Engineer: What surface does this nanobody cover on its target, a transposase from the Terrabacteria group?

The target sequence is MLNDADASGFKKVYLAMGFTDLRRGIDGLATIVRFQFKLDPYDKNTLFLFCGRRCDRIKALLWEGDGFLLMYKRLDNGAFRWPRSADEAMAITDDQYRMLMQGLEIVARHPISELKETPRIM

The starting nanobody is QVQLQESGGGLVQPGSSLRLSCAASGFTFSDYLMHWVRQAPGKGPEWVSIIAAKSSNANYATSVKGRFSISRDNPSKTLYLQMNSLRPEDSAVYYCARSKPTGVIPINGEIDLDYRGQGTQVTVSS

A model of the two together, with the target as the first chain:
């Protein structure tokens, strides 16, 4: 596992193993963090990452002190290589991790208001 | 009733080899990442190695890489550490340990361990 990851201002980054029902909103994902993972969803500068079964979309949950930020990224082409188990997580390379974190930084640096309309799911 | 029992330690000369074993019981061994951790007198615990649950994929601390080899035999619920080219700084109590099953991977943090055994002493001296 990579030890010197770019935090991008985050103290800790947690990746939820396997696939998560991304129809869950902020409260649903925070419940998973608290009761399934036994972690504090209100921990500051801590990012929780979740991936859907199709591996083409992720949600990231962040407590900002005054509210939760829920970030959503869907790939038009391709898929995330998401670990489904701790064994698969051991196979993540430094390059794969950096690409994942760069993708999240891009989403965080381009707020939703940049688009006039959200693309519709066909 | 998770139990981990290490064995195979001893007093050896520098350059010698030892093979440590860890007998596991009370849990489904093949579902867990397993570790070796060591602790020298007067020092904090030092992580040594980790092995995947269902493959031979393994990682090592830089201080032991190329000299130590972790392996497991899931049918016999046994974890091993082959230690070659032993040095005096390898002297420590060696513990086998189990990864805490949390459902998350701390991408830039430490892996949590929830159980370890009583340890086996390895002493490397001339």
């Amino acid at each position: 596992m990579l030890n010197d990851a770019d935090a991008s201002g985050f103290k800790k980054v947690y990746l939820a193993m396997g696939f998560t029902d991304l129809r869950r909103g902020i409260d649903g994902l925070a419940t998973i963090v608290r009761f399934q993972f036994k972690l504090d969803p209100y921990d500051k500068n801590t990012l929780f990452l979740f991936c859907g079964r199709r591996c083409d979309r992720i949600k990231a949950l962040l407590w900002e002190g005054d509210g939760f930020l829920l970030m959503y990224k869907r790939l038009d082409n391709g898929a995330f290589r998401w670990p489904r188990s701790a064994d698969e997580a051991m196979a993540i390379t430094d390059d794969q991790y950096r690409m994942l974190m760069q993708g999240l930084e891009i989403v965080a640096r381009h707020p939703i208001s940049e688009l006039k309309e959200t693309p519709r799911i066909m | 009733q998770v139990q981990l029992q290490e064995s195979g330690g001893g007093l050896v000369q520098p350059g010698s080899s030892l093979r440590l074993s860890c007998a596991a019981s009370g849990f489904t061994f093949s579902d867990y990442l397993m570790h070796w951790v060591r602790q020298a007198p007067g020092k904090g615990p030092e992580w040594v190695s980790i092995i995947a649950a269902k493959s031979s994929n393994a990682n090592y601390a830089t201080s032991v890489k190329g000299r130590f080899s972790i392996s497991r035999d899931n049918p016999s619920k046994t974890l091993y550490l082959q230690m070659n080219s032993l040095r005096p700084e390898d002297s420590a109590v060696y513990y086998c340990a189990r990864s805490k099953p949390t459902g998350v991977i701390p991408i830039n943090g430490e892996i949590d361990l929830d159980y370890r055994g009583q340890g086996t002493q390895v002493t490397v001296s001339s």

Analyst: It covers a strand and the helices nearby. The binder's CDR3 loop pairs its backbone with target Val13, Leu15 and Met17, while CDR1 and CDR2 meet the target helix bearing Ala86, Asp87 and Met90. Numbering runs sequentially along each chain, with no antibody scheme. Every structure and outcome here is a computed prediction, not a measurement.

Engineer: Does changing binder glycine 103 to proline compromise binding?

Analyst: No, it's a large predicted improvement, and becomes the current lead. This CDR3 position keeps its backbone hydrogen bond to target Met17, and proline adds contact with target Phe37. The ring may also stiffen the loop in a useful shape.

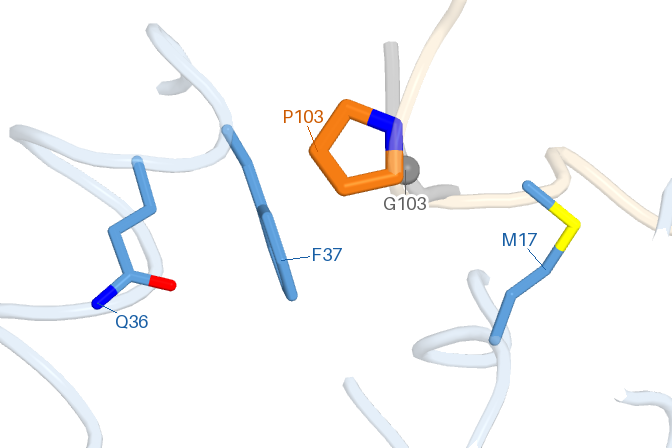
Glycine 103 (gray) to proline (orange), with target Met17, Gln36 and Phe37 in blue. Each close-up shows one of several predicted models, with close polar atoms joined by dashes; a bond that most other predictions lack is treated as absent in the text.

Engineer: Is the isoleucine 105 to valine variant worth pursuing?

Analyst: Not for binding, which is predicted to be about the same, so isoleucine stays. Valine keeps the backbone bond to target Leu15 and still touches target Met17 and Ala89, trading Ala86 for Ile121. Isoleucine's extra carbon seems dispensable.

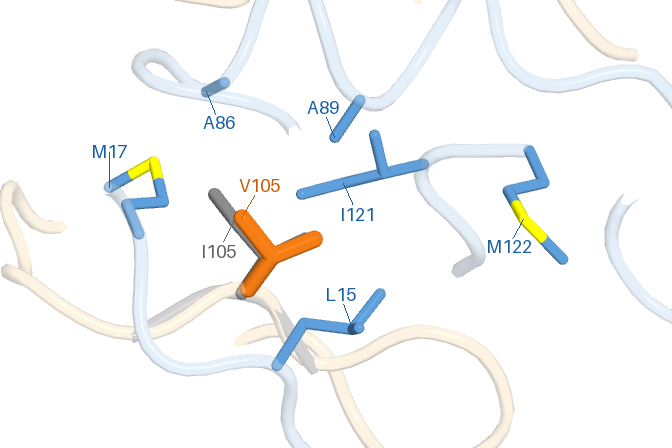
Isoleucine 105 to valine, with target Leu15, Met17, Ala86, Ala89 and Ile121.

Engineer: What does isoleucine 105 to phenylalanine do to affinity?

Analyst: It lowers predicted affinity sharply, and no reliable binding arrangement emerges. An aromatic ring may be too bulky for the space among target Met17, Ala86 and Ala89.

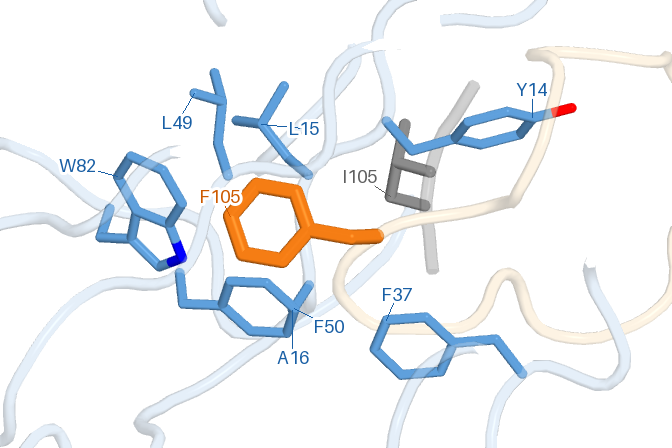
Isoleucine 105 to phenylalanine, overlaid on the lead's pose, with target Tyr14, Leu15 and Phe37.

Engineer: Are asparagine 108 to tryptophan and isoleucine 111 to proline together likely to hurt the interaction?

Analyst: No, they're predicted to help, and this variant becomes the current lead. Asparagine touches target Leu2, Lys12 and Val13. The broader tryptophan gives up Lys12, adds target Asp6 and Tyr97, and hydrogen-bonds to the backbone of target Phe10. At 111, contact with target Ile121 gives way to a graze of Lys12.

Elsewhere, binder Pro106 and Glu110 gain contact with target Lys12, and binder Ile50 replaces Asn57 against target Met90. Since the substitutions come together, neither gets sole credit.

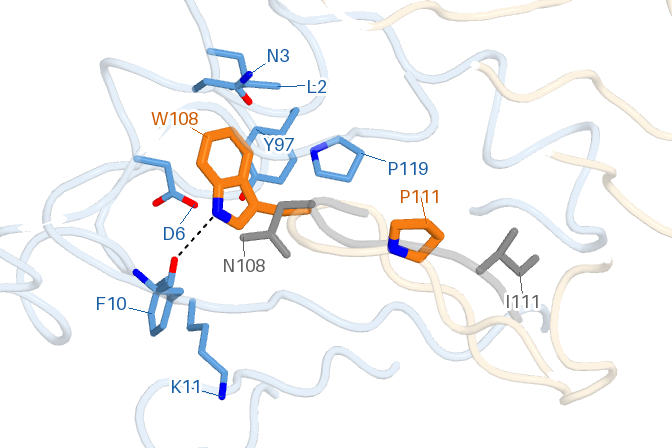
Asparagine 108 to tryptophan and isoleucine 111 to proline, with target Leu2, Asp6, Phe10 and Tyr97.

Engineer: Would isoleucine 107 to serine hurt how the binder sticks?

Analyst: Yes, it's predicted to hurt badly. Isoleucine lies against target Val13, Leu15 and Tyr97, whereas the serine variant can't be placed with confidence. A small polar side chain probably leaves that hydrophobic patch unfilled.

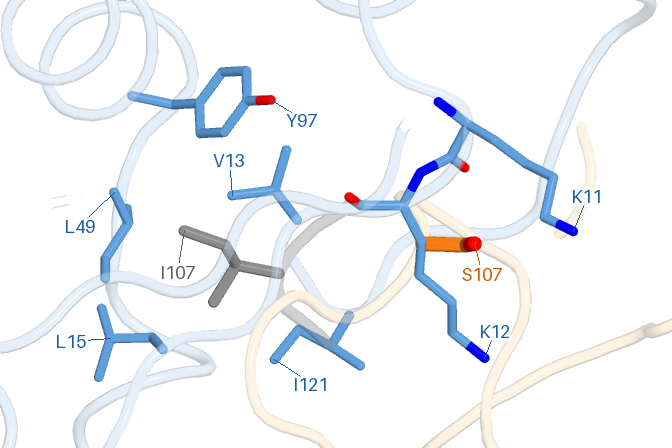
Isoleucine 107 to serine, overlaid on the lead's pose, with target Val13, Leu15 and Tyr97.

Engineer: Does aspartate 112 to histidine compromise binding relative to the current lead?

Analyst: Yes, severely in the prediction, with no dependable fit. This CDR3 aspartate forms a salt bridge with target Lys12 and a hydrogen bond to target Tyr14. Histidine lacks the negative charge, which likely explains the loss.

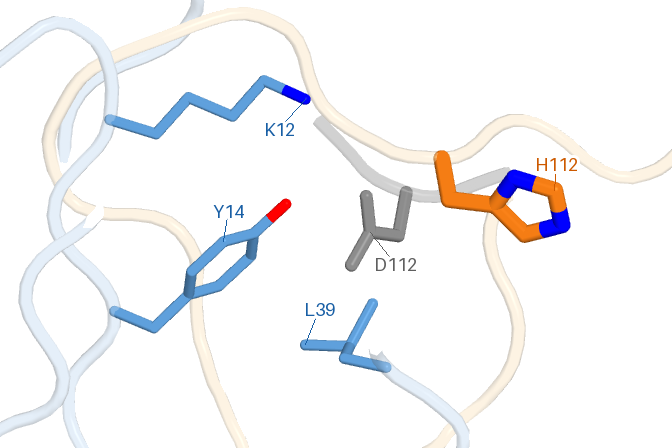
Aspartate 112 to histidine, with target Lys12, Tyr14 and Leu39.

Engineer: Is tryptophan 108 to isoleucine worth pursuing?

Analyst: No, it's predicted to bind worse. Isoleucine still reaches target Val13 and Tyr97, but has no ring NH to donate, and the bond to target Phe10 disappears. Target Lys12 also loses its contact with binder Pro106, its bond to Glu110 and its salt bridge with Asp112. Tryptophan may help position the surrounding loop.

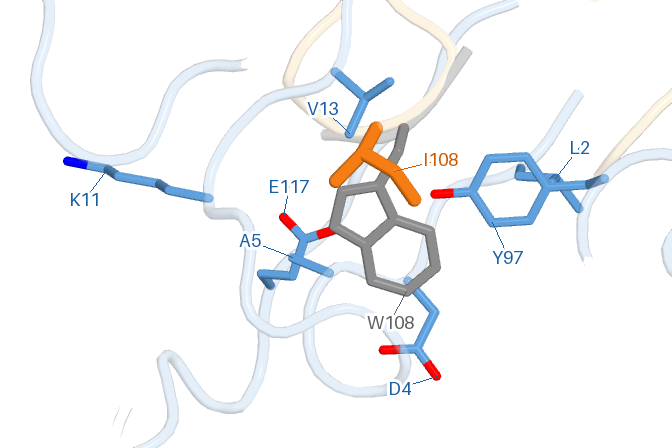
Tryptophan 108 to isoleucine, with target Leu2, Asp4, Ala5, Val13 and Tyr97.

Engineer: What does glutamate 110 to tyrosine do to affinity?

Analyst: Computed affinity falls steeply, and the binder's placement becomes uncertain. This CDR3 glutamate's bond to target Lys12 is a backbone one, so the contacts don't readily explain it. Negative charge near that lysine may matter.

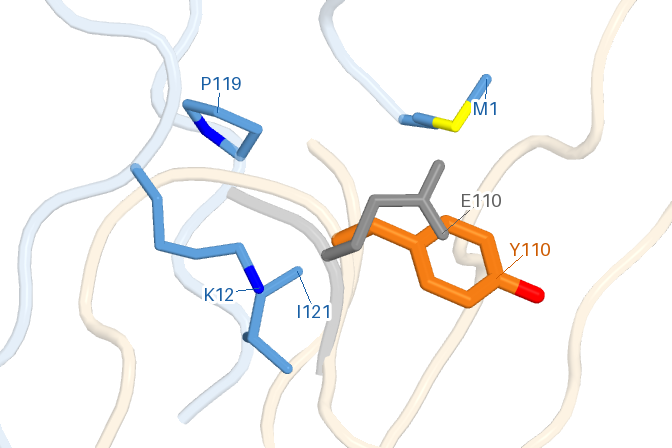
Glutamate 110 to tyrosine, with target Met1, Lys12, Pro119 and Ile121.

Engineer: Is proline 106 to isoleucine likely to hurt the interaction?

Analyst: Yes, it's expected to weaken it. Both residues touch target Lys12 and Tyr14, and their CDR3 neighbors even gain contacts with target Leu15 and Ala16. Lost contact doesn't account for this; perhaps proline's constrained backbone suits the loop.

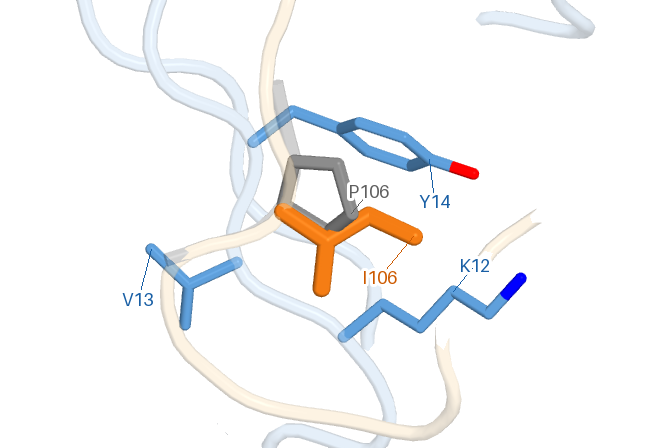
Proline 106 to isoleucine, with target Lys12, Val13 and Tyr14.

Engineer: Would isoleucine 107 to phenylalanine hurt how the binder sticks?

Analyst: Yes, the predicted loss is large, with no convincing complex. Taken with the serine result, this suggests that the patch at target Val13, Leu15 and Tyr97 needs a particular size and shape as well as hydrophobicity.

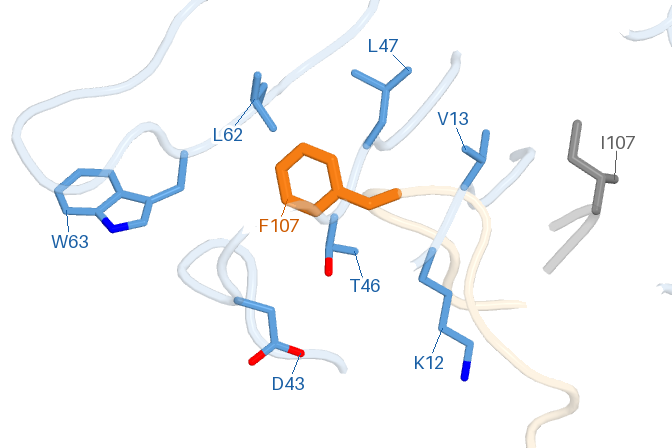
Isoleucine 107 to phenylalanine, overlaid on the lead's pose, with target Lys12, Val13 and Leu47.

Engineer: Does lysine 100 to serine compromise binding?

Analyst: Yes, modelled binding is far worse, and the docking is unreliable. This CDR3 lysine only brushes target Lys38, which doesn't explain so large an effect. It might support the loop's own shape.

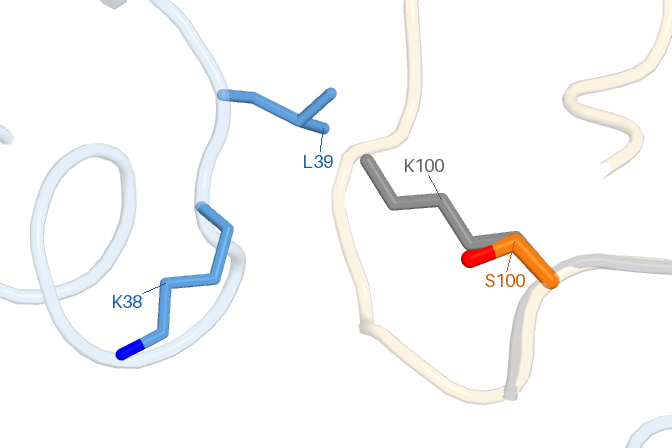
Lysine 100 to serine, overlaid on the lead's pose, with target Lys38 and Leu39.

Engineer: Is a variant with alanine 52 to tyrosine and proline 106 to tryptophan worth pursuing?

Analyst: No, it's predicted to bind far worse, without a trustworthy placement. In the current lead, CDR2's Ala52 rests on target Met90, and binder Pro106 on target Lys12 and Tyr14. Either large aromatic could crowd its site, and losing proline could loosen the loop, but these effects can't be separated.

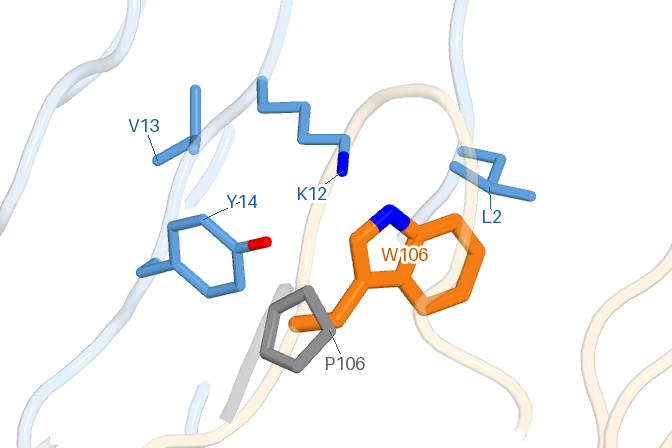
Proline 106 to tryptophan, with target Leu2, Lys12, Val13 and Tyr14.

Engineer: What does isoleucine 105 to methionine do to affinity?

Analyst: It lowers predicted affinity. Methionine keeps isoleucine's contacts and extends to target Met90, which loses contact with binder Leu33. Binder Ala53 and Lys54 lose their backbone bonds to target Asp87, though binder Ser55 gains a hydrogen bond there. The longer side chain may nudge CDR1 and CDR2 out of position on the helix.

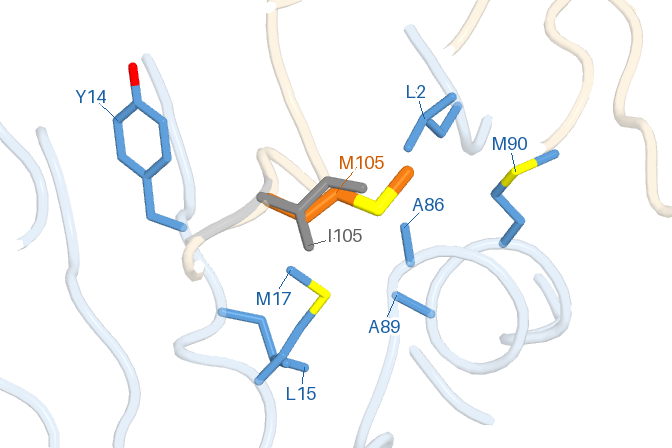
Isoleucine 105 to methionine, with target Leu15, Met17, Ala86, Ala89 and Met90.

Engineer: Are asparagine 57 to leucine and proline 111 to alanine together likely to hurt?

Analyst: Yes, a large drop is predicted. In CDR2, leucine settles against target Met90 and Ala91, which asparagine only skims, while binder Ala111 makes no lasting contact. Binder Trp108 gains contact with target Lys12 as Pro106 loses it, and binder Asp112 no longer leans on target Tyr14. CDR3 may shift without proline, but either substitution could be responsible.

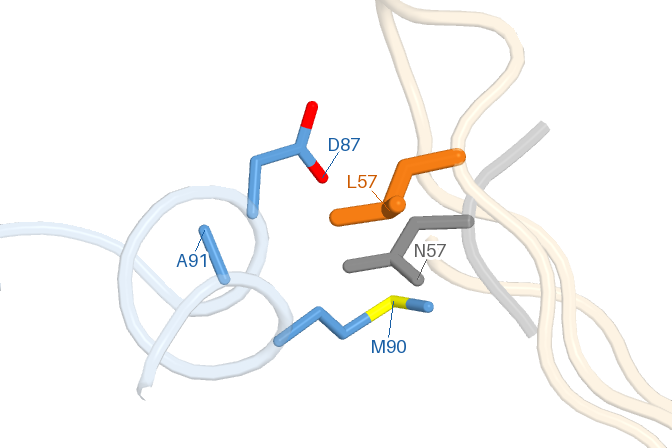
Asparagine 57 to leucine, with target Asp87, Met90 and Ala91.

Engineer: Would asparagine 59 to aspartate plus glutamate 110 to aspartate hurt how the binder sticks?

Analyst: Yes, the pair is predicted to hurt greatly, leaving no clear binding mode. CDR2's Asn59 lightly touches target Met90, where a charge may be unwelcome. Aspartate at 110 keeps the charge near target Lys12 but shortens its reach. The cause remains unresolved.

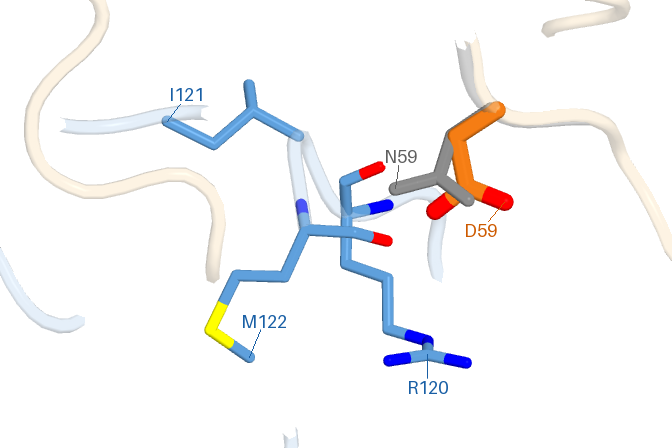
Asparagine 59 to aspartate, overlaid on the lead's pose, with target Arg120, Ile121 and Met122.

Engineer: Does asparagine 59 to tryptophan with glutamate 110 to isoleucine compromise binding?

Analyst: Yes, predicted binding is far weaker, with no credible fit. The pair adds bulk beside target Met90 and removes a charge near target Lys12. Every variant replacing binder Glu110 fares badly, though only the tyrosine variant isolates that position.

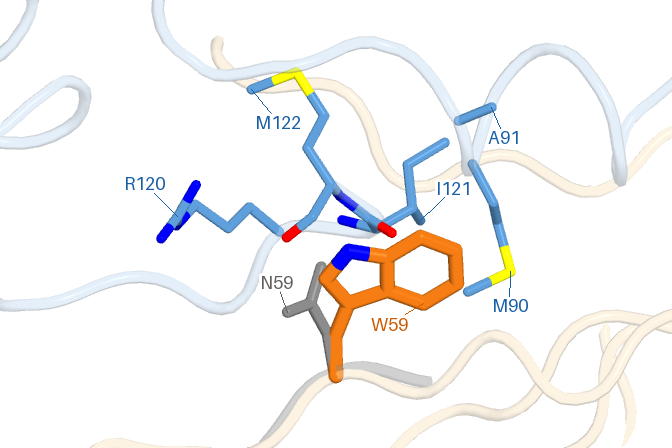
Asparagine 59 to tryptophan, overlaid on the lead's pose, with target Met90, Ala91 and Ile121.

Engineer: Is glycine 109 to glutamate worth pursuing?

Analyst: No, it's expected to bind far worse, and its position on the target is uncertain. Glycine hardly meets target Lys11 and Lys12, so contacts say little. CDR3 may need a turn here that glycine makes easily, outweighing any attraction between glutamate and those lysines.

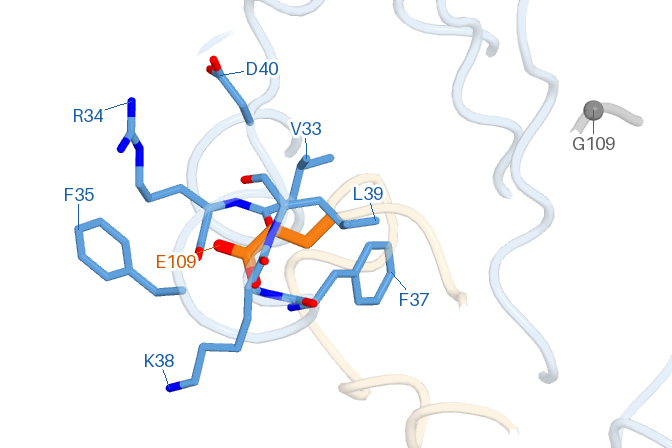
Glycine 109 to glutamate, overlaid on the lead's pose, with target Arg34, Phe37 and Lys38.

Engineer: Which design ranks best overall?

Analyst: The one combining glycine 103 to proline, asparagine 108 to tryptophan and isoleucine 111 to proline. It's predicted to bind far better than the start, with moderate confidence in the modelled interface.

Its sequence is QVQLQESGGGLVQPGSSLRLSCAASGFTFSDYLMHWVRQAPGKGPEWVSIIAAKSSNANYATSVKGRFSISRDNPSKTLYLQMNSLRPEDSAVYYCARSKPTPVIPIWGEPDLDYRGQGTQVTVSS

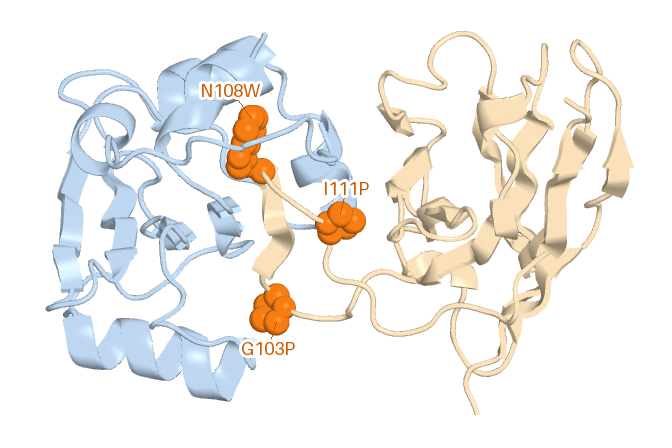
The whole final complex, with the target pale blue, the binder pale orange and side chains that differ from the start as orange spheres.

Engineer: What does this target want from a binder?

Analyst: The predictions favor a CDR3 that pairs with the target strand and presents closely fitting side chains. On the binder, that means proline at 103 and 106, compact branched isoleucine or valine at 105, isoleucine at 107 and tryptophan at 108. They also favor keeping binder Asp112 and Glu110 near target Lys12, and preserving CDR2's backbone bonds to target Asp87.

They argue against aromatics at binder positions 105, 107 and 110, methionine at 105 and a small polar residue at 107. Binder Lys100 and Gly109 are best kept too, since even residues with little target contact can be costly to replace.